Engineer: The target is a bacterial FAS1-like dehydratase domain-containing protein: MLGDNIIGRKYESDYEVSYEKVKEYVRVLDDQNPHYTDREFVKSLDGGHPYAPPTFAAIYCQPAMNHLYFDPEFSKLVPRLVHGEQEYHFHEPVRAGDKIHTIAVIDNNYTKTNQAGKVHRIFEIRTTSSNQDGQTVCTGLYTLVIRGE

The starting nanobody, numbered sequentially along its chain, is: QVQLVESGGGLVQAGGSLRLACIASGRLFPSAFMAWFRQAPGKEREFVAAIDLFLDYPYYGESVKGRFTISRDNAKNTVYLQMNRLKPEDTAVYFCAAVNPPPGAKVGPDSFEFWGQGTQVTVSS

The two are predicted to dock like this:
């Protein structure tokens, strides 16, 4: 199967959580999506709130996922990428000064046929992010859909 | 419109070092990526290294990992590629590339929109 040789490959990253980057991230989200941003949390950042919002997982998981996108065995498929989604499950909170280690693993590769008869390949990538104390802060599932030829 | 200018290419003996620079002009988003690619005659373009300008986070191709270092100077809108322990197979035209993605968007080798004209690196035996 196409992509079978990359099942089980690990892509790792380290990210030190910066209070300034948390503030920058939240303010960008607020500017773009004010109806979905917690206004009380945004205000608390100016008061020095030590915790990142759970959705900051998109930031600290991104380098591990980008290592996957730059892997030649996967990147040759990226021009046919037609859909992607991510789910997160949050565990221990994340705060400024935390050092987050993320491991992304390609743990499944299968095909589906859509209603138009087109075959698509599905990659499932699981992420585990841990803090400097070895505690899990987030687990995630990225589902990437690659159009067949 | 982003414009990219490479410099620092040349002829070097195997085992030597070169430092490439890419100066960007025009508007780069805070979330921009900048990258180096290379192409030897008769071969496909190969990803060398990239840097996420928001996170200040580098990515490397397997063939250069541990030998090349990508870095940036925010004040000068410049990205550098320090190339150490050069081999004859590193001989290529090196291109700077950039993309202005939305925050959090996935970026891979096919995402890059803006390209420089390239600079020749030749490594002799």
């Amino acid at each position: 199967m196409l992509g079978d040789n990359i099942i089980g490959r690990k892509y790792e990253s380290d990210y030190e959580v910066s209070y300034e980057k948390v503030k920058e991230y939240v303010r960008v989200l607020d500017d773009q999506n004010p109806h979905y941003t917690d206004r009380e949390f945004v205000k608390s950042l100016d008061g020095g709130h030590p915790y990142a919002p759970p959705t900051f997982a998109a930031i600290y998981c991104q380098p591990a996922m980008n290592h996957l996108y730059f892997d030649p065995e996967f990147s040759k498929l990226v021009p046919r990428l037609v859909h992607g989604e991510q789910e997160y499950h949050f565990h221990e909170p994340v705060r400024a000064g935390d050092k987050i280690h993320t491991i992304a693993v390609i743990d499944n590769n299968y095909t589906k046929t859509n209603q138009a008869g087109k075959v698509h390949r599905i990659f499932e990538i699981r992420t585990t992010s841990s803090n400097q104390d070895g505690q899990t802060v987030c687990t995630g599932l990225y589902t990437l859909v690659i159009r067949g030829e | 419109q982003v414009q990219l200018v490479e410099s620092g290419g040349g002829l070097v003996q195997a085992g030597g070092s070169l430092r490439l620079a890419c100066i960007a002009s025009g508007r780069l988003f805070p979330s921009a990526f900048m990258a180096w690619f290379r192409q030897a005659p008769g071969k496909e373009r190969e990803f060398v290294a990239a840097i996420d300008l928001f996170l200040d986070y580098p990515y490397y191709g397997e063939s250069v990992k541990g030998r090349f270092t990508i870095s940036r100077d925010n004040a000068k809108n410049t990205v550098y590629l320090q190339m150490n322990r050069l081999k004859p197979e590193d001989t290529a035209v090196y291109f700077c590339a950039a993309v202005n993605p939305p925050p959090g968007a996935k970026v891979g080798p096919d995402s890059f929109e803006f390209w420089g004209q390239g600079t020749q690196v030749t490594v002799s035996s």

Analyst: Every structure and outcome here is inferred from computed predictions rather than measured.

Engineer: Would replacing the starting nanobody with P30I/G104K improve our hit?

Analyst: Yes, it is a predicted improvement and becomes the reference. In CDR1, I30 brushes target E24, while CDR3 position 104 loses its faint touch on target Q62. Binder F33 and L55 gain packing on target F70 and Q62 respectively, so the benefit may be indirect.

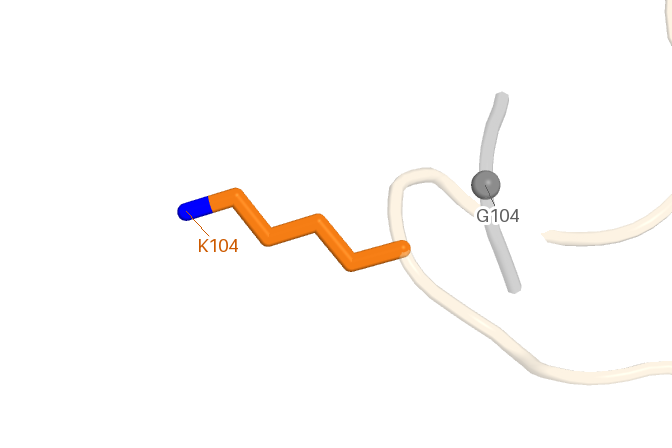
G104K, with the old binder overlaid on the new pose, shows the old side chain gray and the new orange, with no target residue (blue elsewhere) near enough to draw. In every panel, a dashed line is a polar contact in that particular model; a bond that most other predictions lack is treated as absent in the text.

Engineer: Would Y57F/K106I bind any differently from the reference?

Analyst: Yes, far more weakly in the prediction, with no reliable pose. In the reference, binder Y57 rests on target P63 and H67, and binder K106 on target Y69 and L81. This step alone cannot separate the swaps.

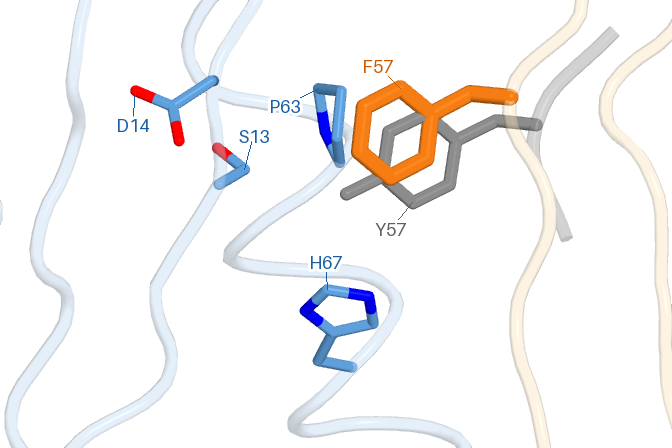
Y57F is shown with target S13, D14, P63 and H67.

Engineer: Is P103F/K104G/A105G/K106I going to bind worse?

Analyst: No, it is predicted to bind better and becomes the reference. Three previously unengaged CDR3 positions make contact: F103 packs against target Y25, V28 and I59, while G104 and G105 form backbone hydrogen bonds to target Q86 and Q62. The glycines may let the loop settle closer. Binder I106 keeps lysine's partners, which casts suspicion on Y57F in the previous step.

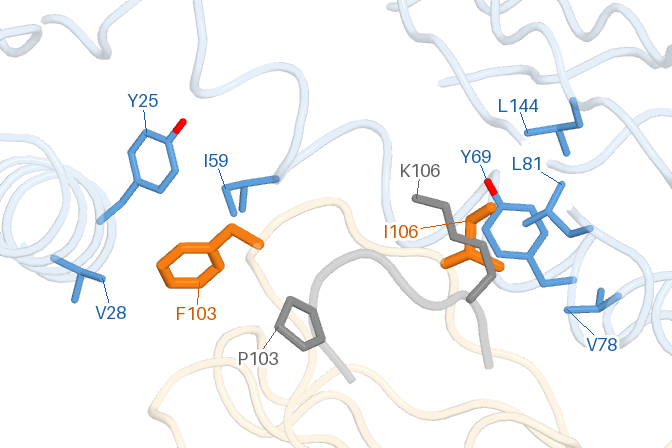
K106I and P103F are shown with target Y25, V28, I59, Y69, V78, L81 and L144.

Engineer: Is D52W/P109L predicted to be the better binder?

Analyst: Yes, predicted better, and it is the new reference. In CDR2, D52 only grazes target Q62, whereas tryptophan spreads over I59, Q62 and P63, a partly nonpolar surface suited to a broad ring. Binder L109 retains target F70 and S75 and adds a backbone hydrogen bond to S75, plausibly using the amide hydrogen proline lacks. Either swap could carry the gain.

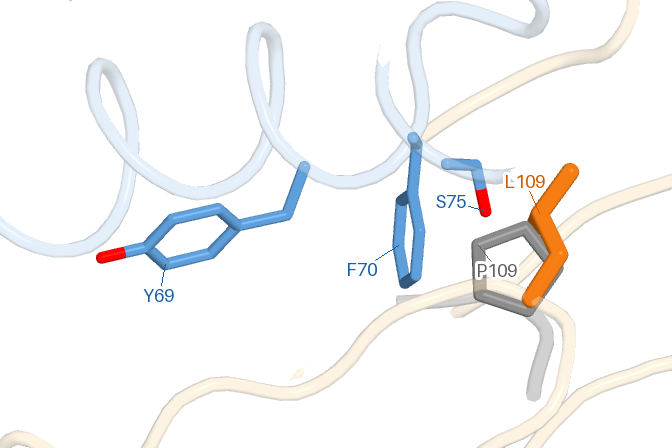
P109L is shown with target Y69, F70 and S75.

Engineer: Would moving to L55K/V107G improve our hit?

Analyst: No, it is a large predicted setback, without a dependable pose. Binder L55 lies against target Y15, K21 and I59, where lysine might be repelled by K21. Glycine at 107 removes a side chain that leans on target F70.

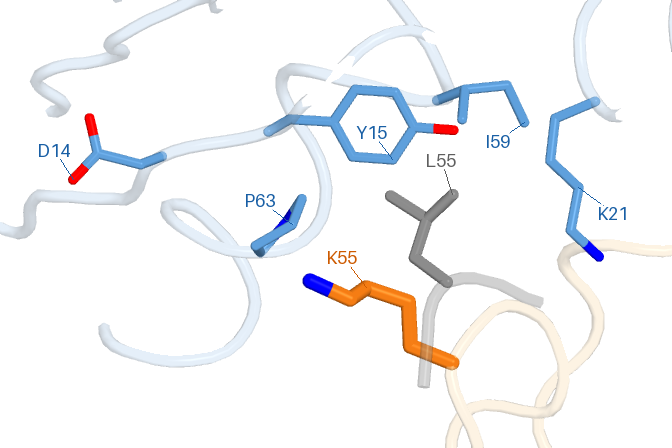
L55K is shown with target D14, Y15, K21, I59 and P63.

Engineer: Would L55V/Y57L/G104K/G108N change binding?

Analyst: Yes, expected binding is far weaker, and the placement is uncertain. Leucine cannot reproduce binder Y57's hydrogen bond to target H67, and asparagine at 108 might crowd target Y69, F70, S75 and V78. No single swap can be blamed.

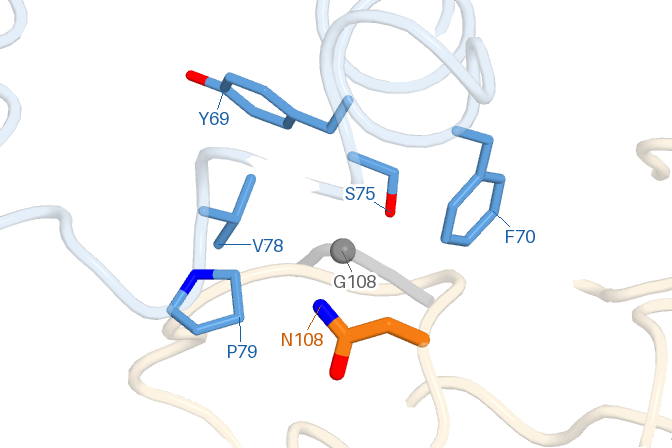
G108N, overlaid on the earlier pose, is shown with target Y69, F70, S75, V78 and P79.

Engineer: Is F33L/Y59W/I106K/S111V going to bind worse?

Analyst: Yes, far worse by prediction, and no convincing complex emerges. Binder F33 and Y59 both meet target N66 and F70, so reshaping them may spoil that fit. The step also returns a charge beside target Y69 and L81.

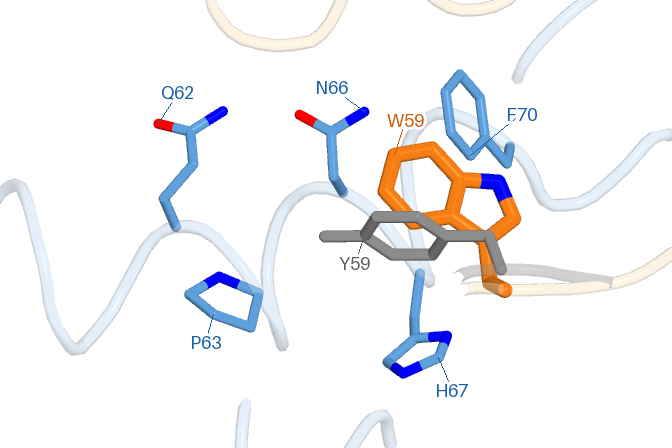
Y59W, overlaid on the earlier pose, is shown with target Q62, P63, N66, H67 and F70.

Engineer: Is G104I/S111G predicted to be better?

Analyst: No, predicted comparable, so the reference stays. Binder I104 gains packing on target A58 and I59, but binder W52 loses I59, and binder Y57 lets go of target H67. Position 111 gives up only a light touch on target V78. The gains and losses may cancel.

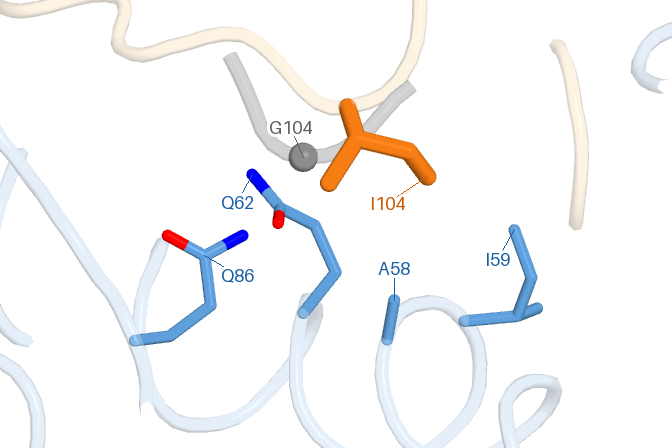
G104I is shown with target A58, I59, Q62 and Q86.

Engineer: Would adopting A50I/G108P/L109Y/S111H improve our hit?

Analyst: No, it is a large computed setback. Binder Y109 still meets target F70 and S75 but lacks the backbone hydrogen bond. Binder F33 loses target F70, and binder Y57 loses target H67. New packing, including binder H111 on target P79, apparently cannot compensate.

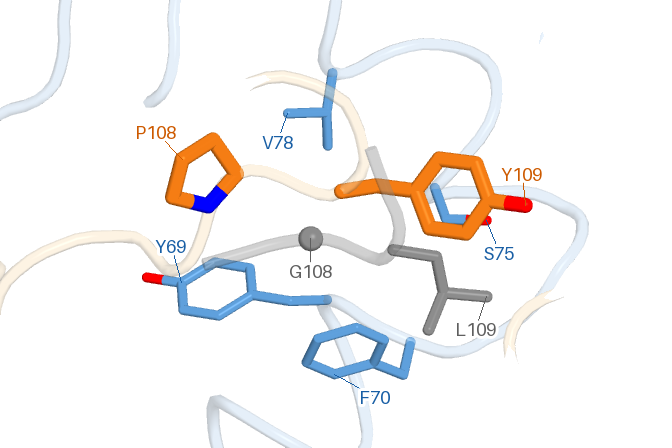
L109Y and G108P are shown with target Y69, F70, S75 and V78.

Engineer: Would L55I/I106F bind any differently?

Analyst: No, modelled binding is essentially unchanged, and the reference holds. The larger binder F106 adds target F74 and V78 to Y69 and L81. However, binder I55 keeps only target Y15, and hydrogen bonds from binder Y59 and G105 disappear, perhaps offsetting the extra packing.

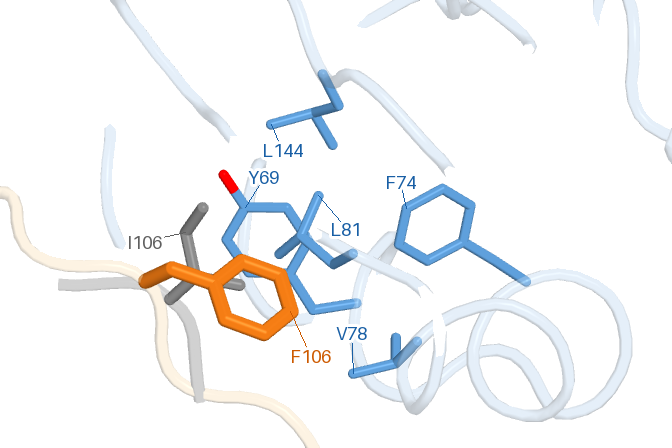
I106F is shown with target Y69, F74, V78, L81 and L144.

Engineer: Is L55F/L109E going to bind worse?

Analyst: Yes, it is predicted far worse, with no trustworthy pose. Glutamate brings a charge where binder L109 covers target F70, and phenylalanine may be too bulky beside target Y15, K21 and I59. Either could be responsible.

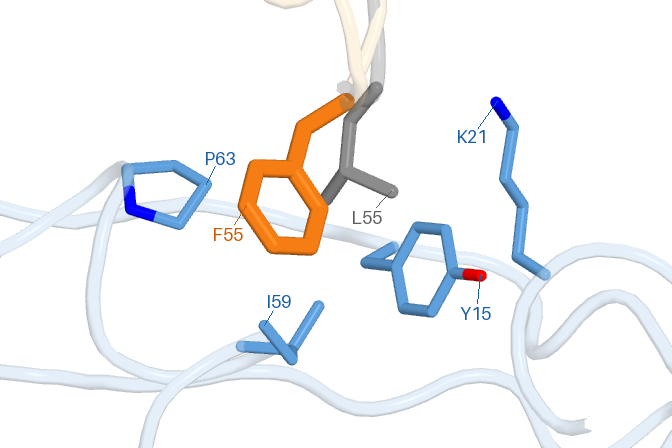
L55F, overlaid on the earlier pose, is shown with target Y15, K21, I59 and P63.

Engineer: Is I30P/W52D/V99I/P101V predicted to be the better binder?

Analyst: No, predicted worse. Aspartate at 52 merely skims target N66, giving up tryptophan's packing on I59, Q62 and P63. Binder position 30 keeps target V28, and 99 and 101 make no lasting contact either way. Losing the tryptophan is the likeliest cause, though it is not isolated.

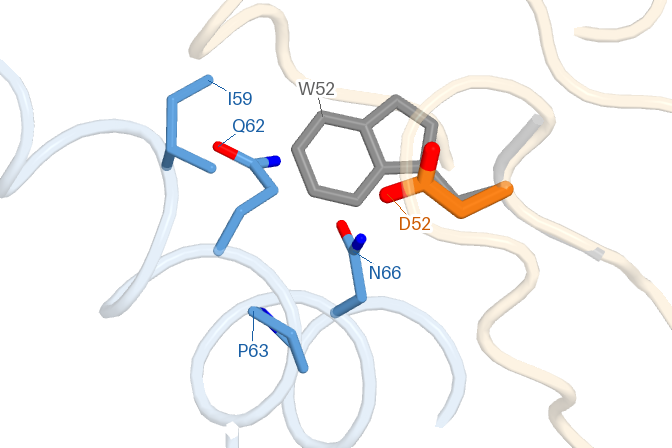
W52D is shown with target I59, Q62, P63 and N66.

Engineer: Would switching to F33Q/F54D improve our hit?

Analyst: No, the prediction is a major setback with no settled pose. Binder F54 lies across target K21, E24, Y25 and I59, and binder F33 against target N66 and F70. Polar replacements remove both rings, and aspartate may also repel target E24.

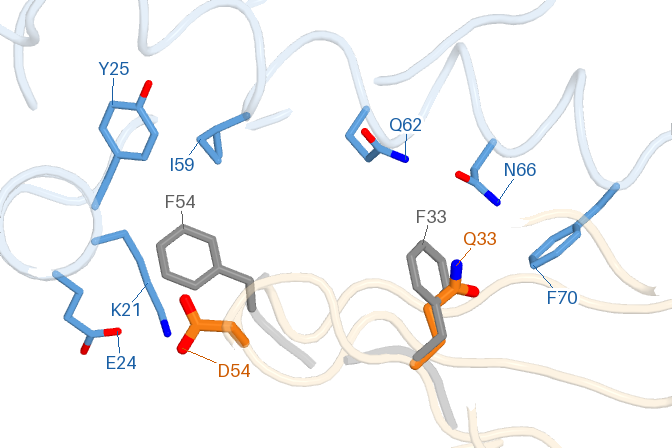
F54D and F33Q, overlaid on the earlier pose, are shown with target K21, E24, Y25, I59, Q62, N66 and F70.

Engineer: Would Y59H/I106V change binding?

Analyst: No, expected binding is about the same, so the reference stays. Binder H59 preserves ring packing on target N66, H67 and F70, and hydrogen bonds to H67 as binder Y57 loses that bond. Binder V106 remains hydrophobic against target Y69, V78 and L81.

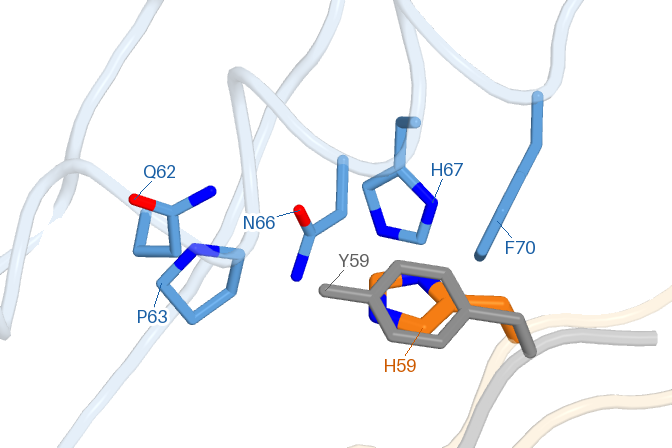
Y59H is shown with target Q62, P63, N66, H67 and F70.

Engineer: Is Y57F/Y59K/G105P/G108Y going to bind worse?

Analyst: Yes, far worse as modelled, with its position unresolved. The binder loses the tyrosines that hydrogen bond to target H67 and the backbone of P63. Proline could also disrupt binder G105's backbone bond to target Q62, and tyrosine may not fit at 108.

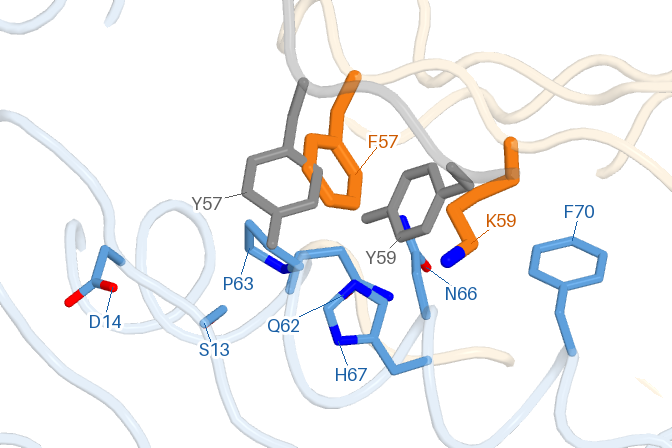
Y57F and Y59K are shown with target S13, D14, Q62, P63, N66, H67 and F70.

Engineer: Is F103P/G105A predicted to be better?

Analyst: No, predicted comparable, and it is not carried forward. Position 103 loses target Y25, V28 and I59, only brushing Q32, and 105 loses its bond to target Q62. Binder I106 picks up target V78 and L144, but the contacts do not really explain why those losses cost so little.

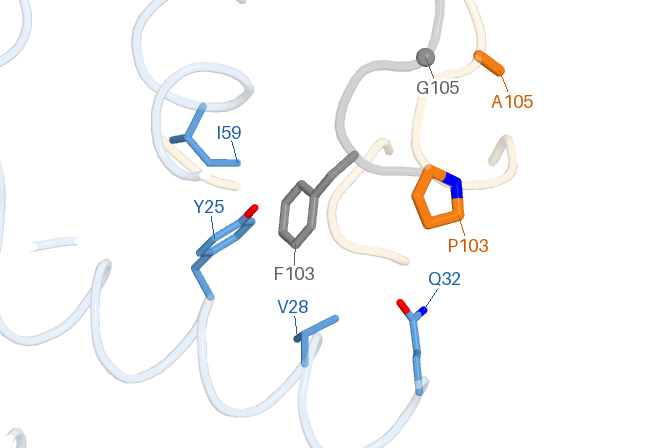
F103P and G105A are shown with target Y25, V28, Q32 and I59.

Engineer: Which design is best overall?

Analyst: The reference from the fourth step, P30I/D52W/P103F/A105G/K106I/P109L, is predicted to be far better than the start, with a confidently modelled interface: QVQLVESGGGLVQAGGSLRLACIASGRLFISAFMAWFRQAPGKEREFVAAIWLFLDYPYYGESVKGRFTISRDNAKNTVYLQMNRLKPEDTAVYFCAAVNPPFGGIVGLDSFEFWGQGTQVTVSS

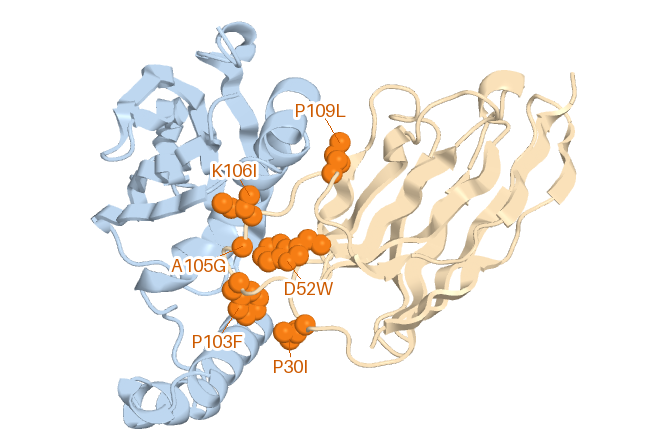
The final complex shows the target pale blue, the binder pale orange and side chains that differ from the start as orange spheres.

Engineer: What does this target want from a binder?

Analyst: The predictions favor aromatic and hydrophobic coverage of its helices. In CDR2, that means W52 over target I59, Q62 and P63, F54 and L55 near target K21, and Y57 plus a hydrogen-bonding ring at 59, tyrosine or histidine, beside target H67. Binder F33, V107 and L109 surround target F70. At 106, isoleucine, valine and phenylalanine all appear to suit target Y69 and L81, while binder positions 103 to 105 tolerate some variation.

They disfavor variants with charges at binder 52, 54, 55, 59 or 109, replacements for F33 or Y57, or anything larger than glycine at 108. Those swaps all come in combinations, so each individual warning remains an inference.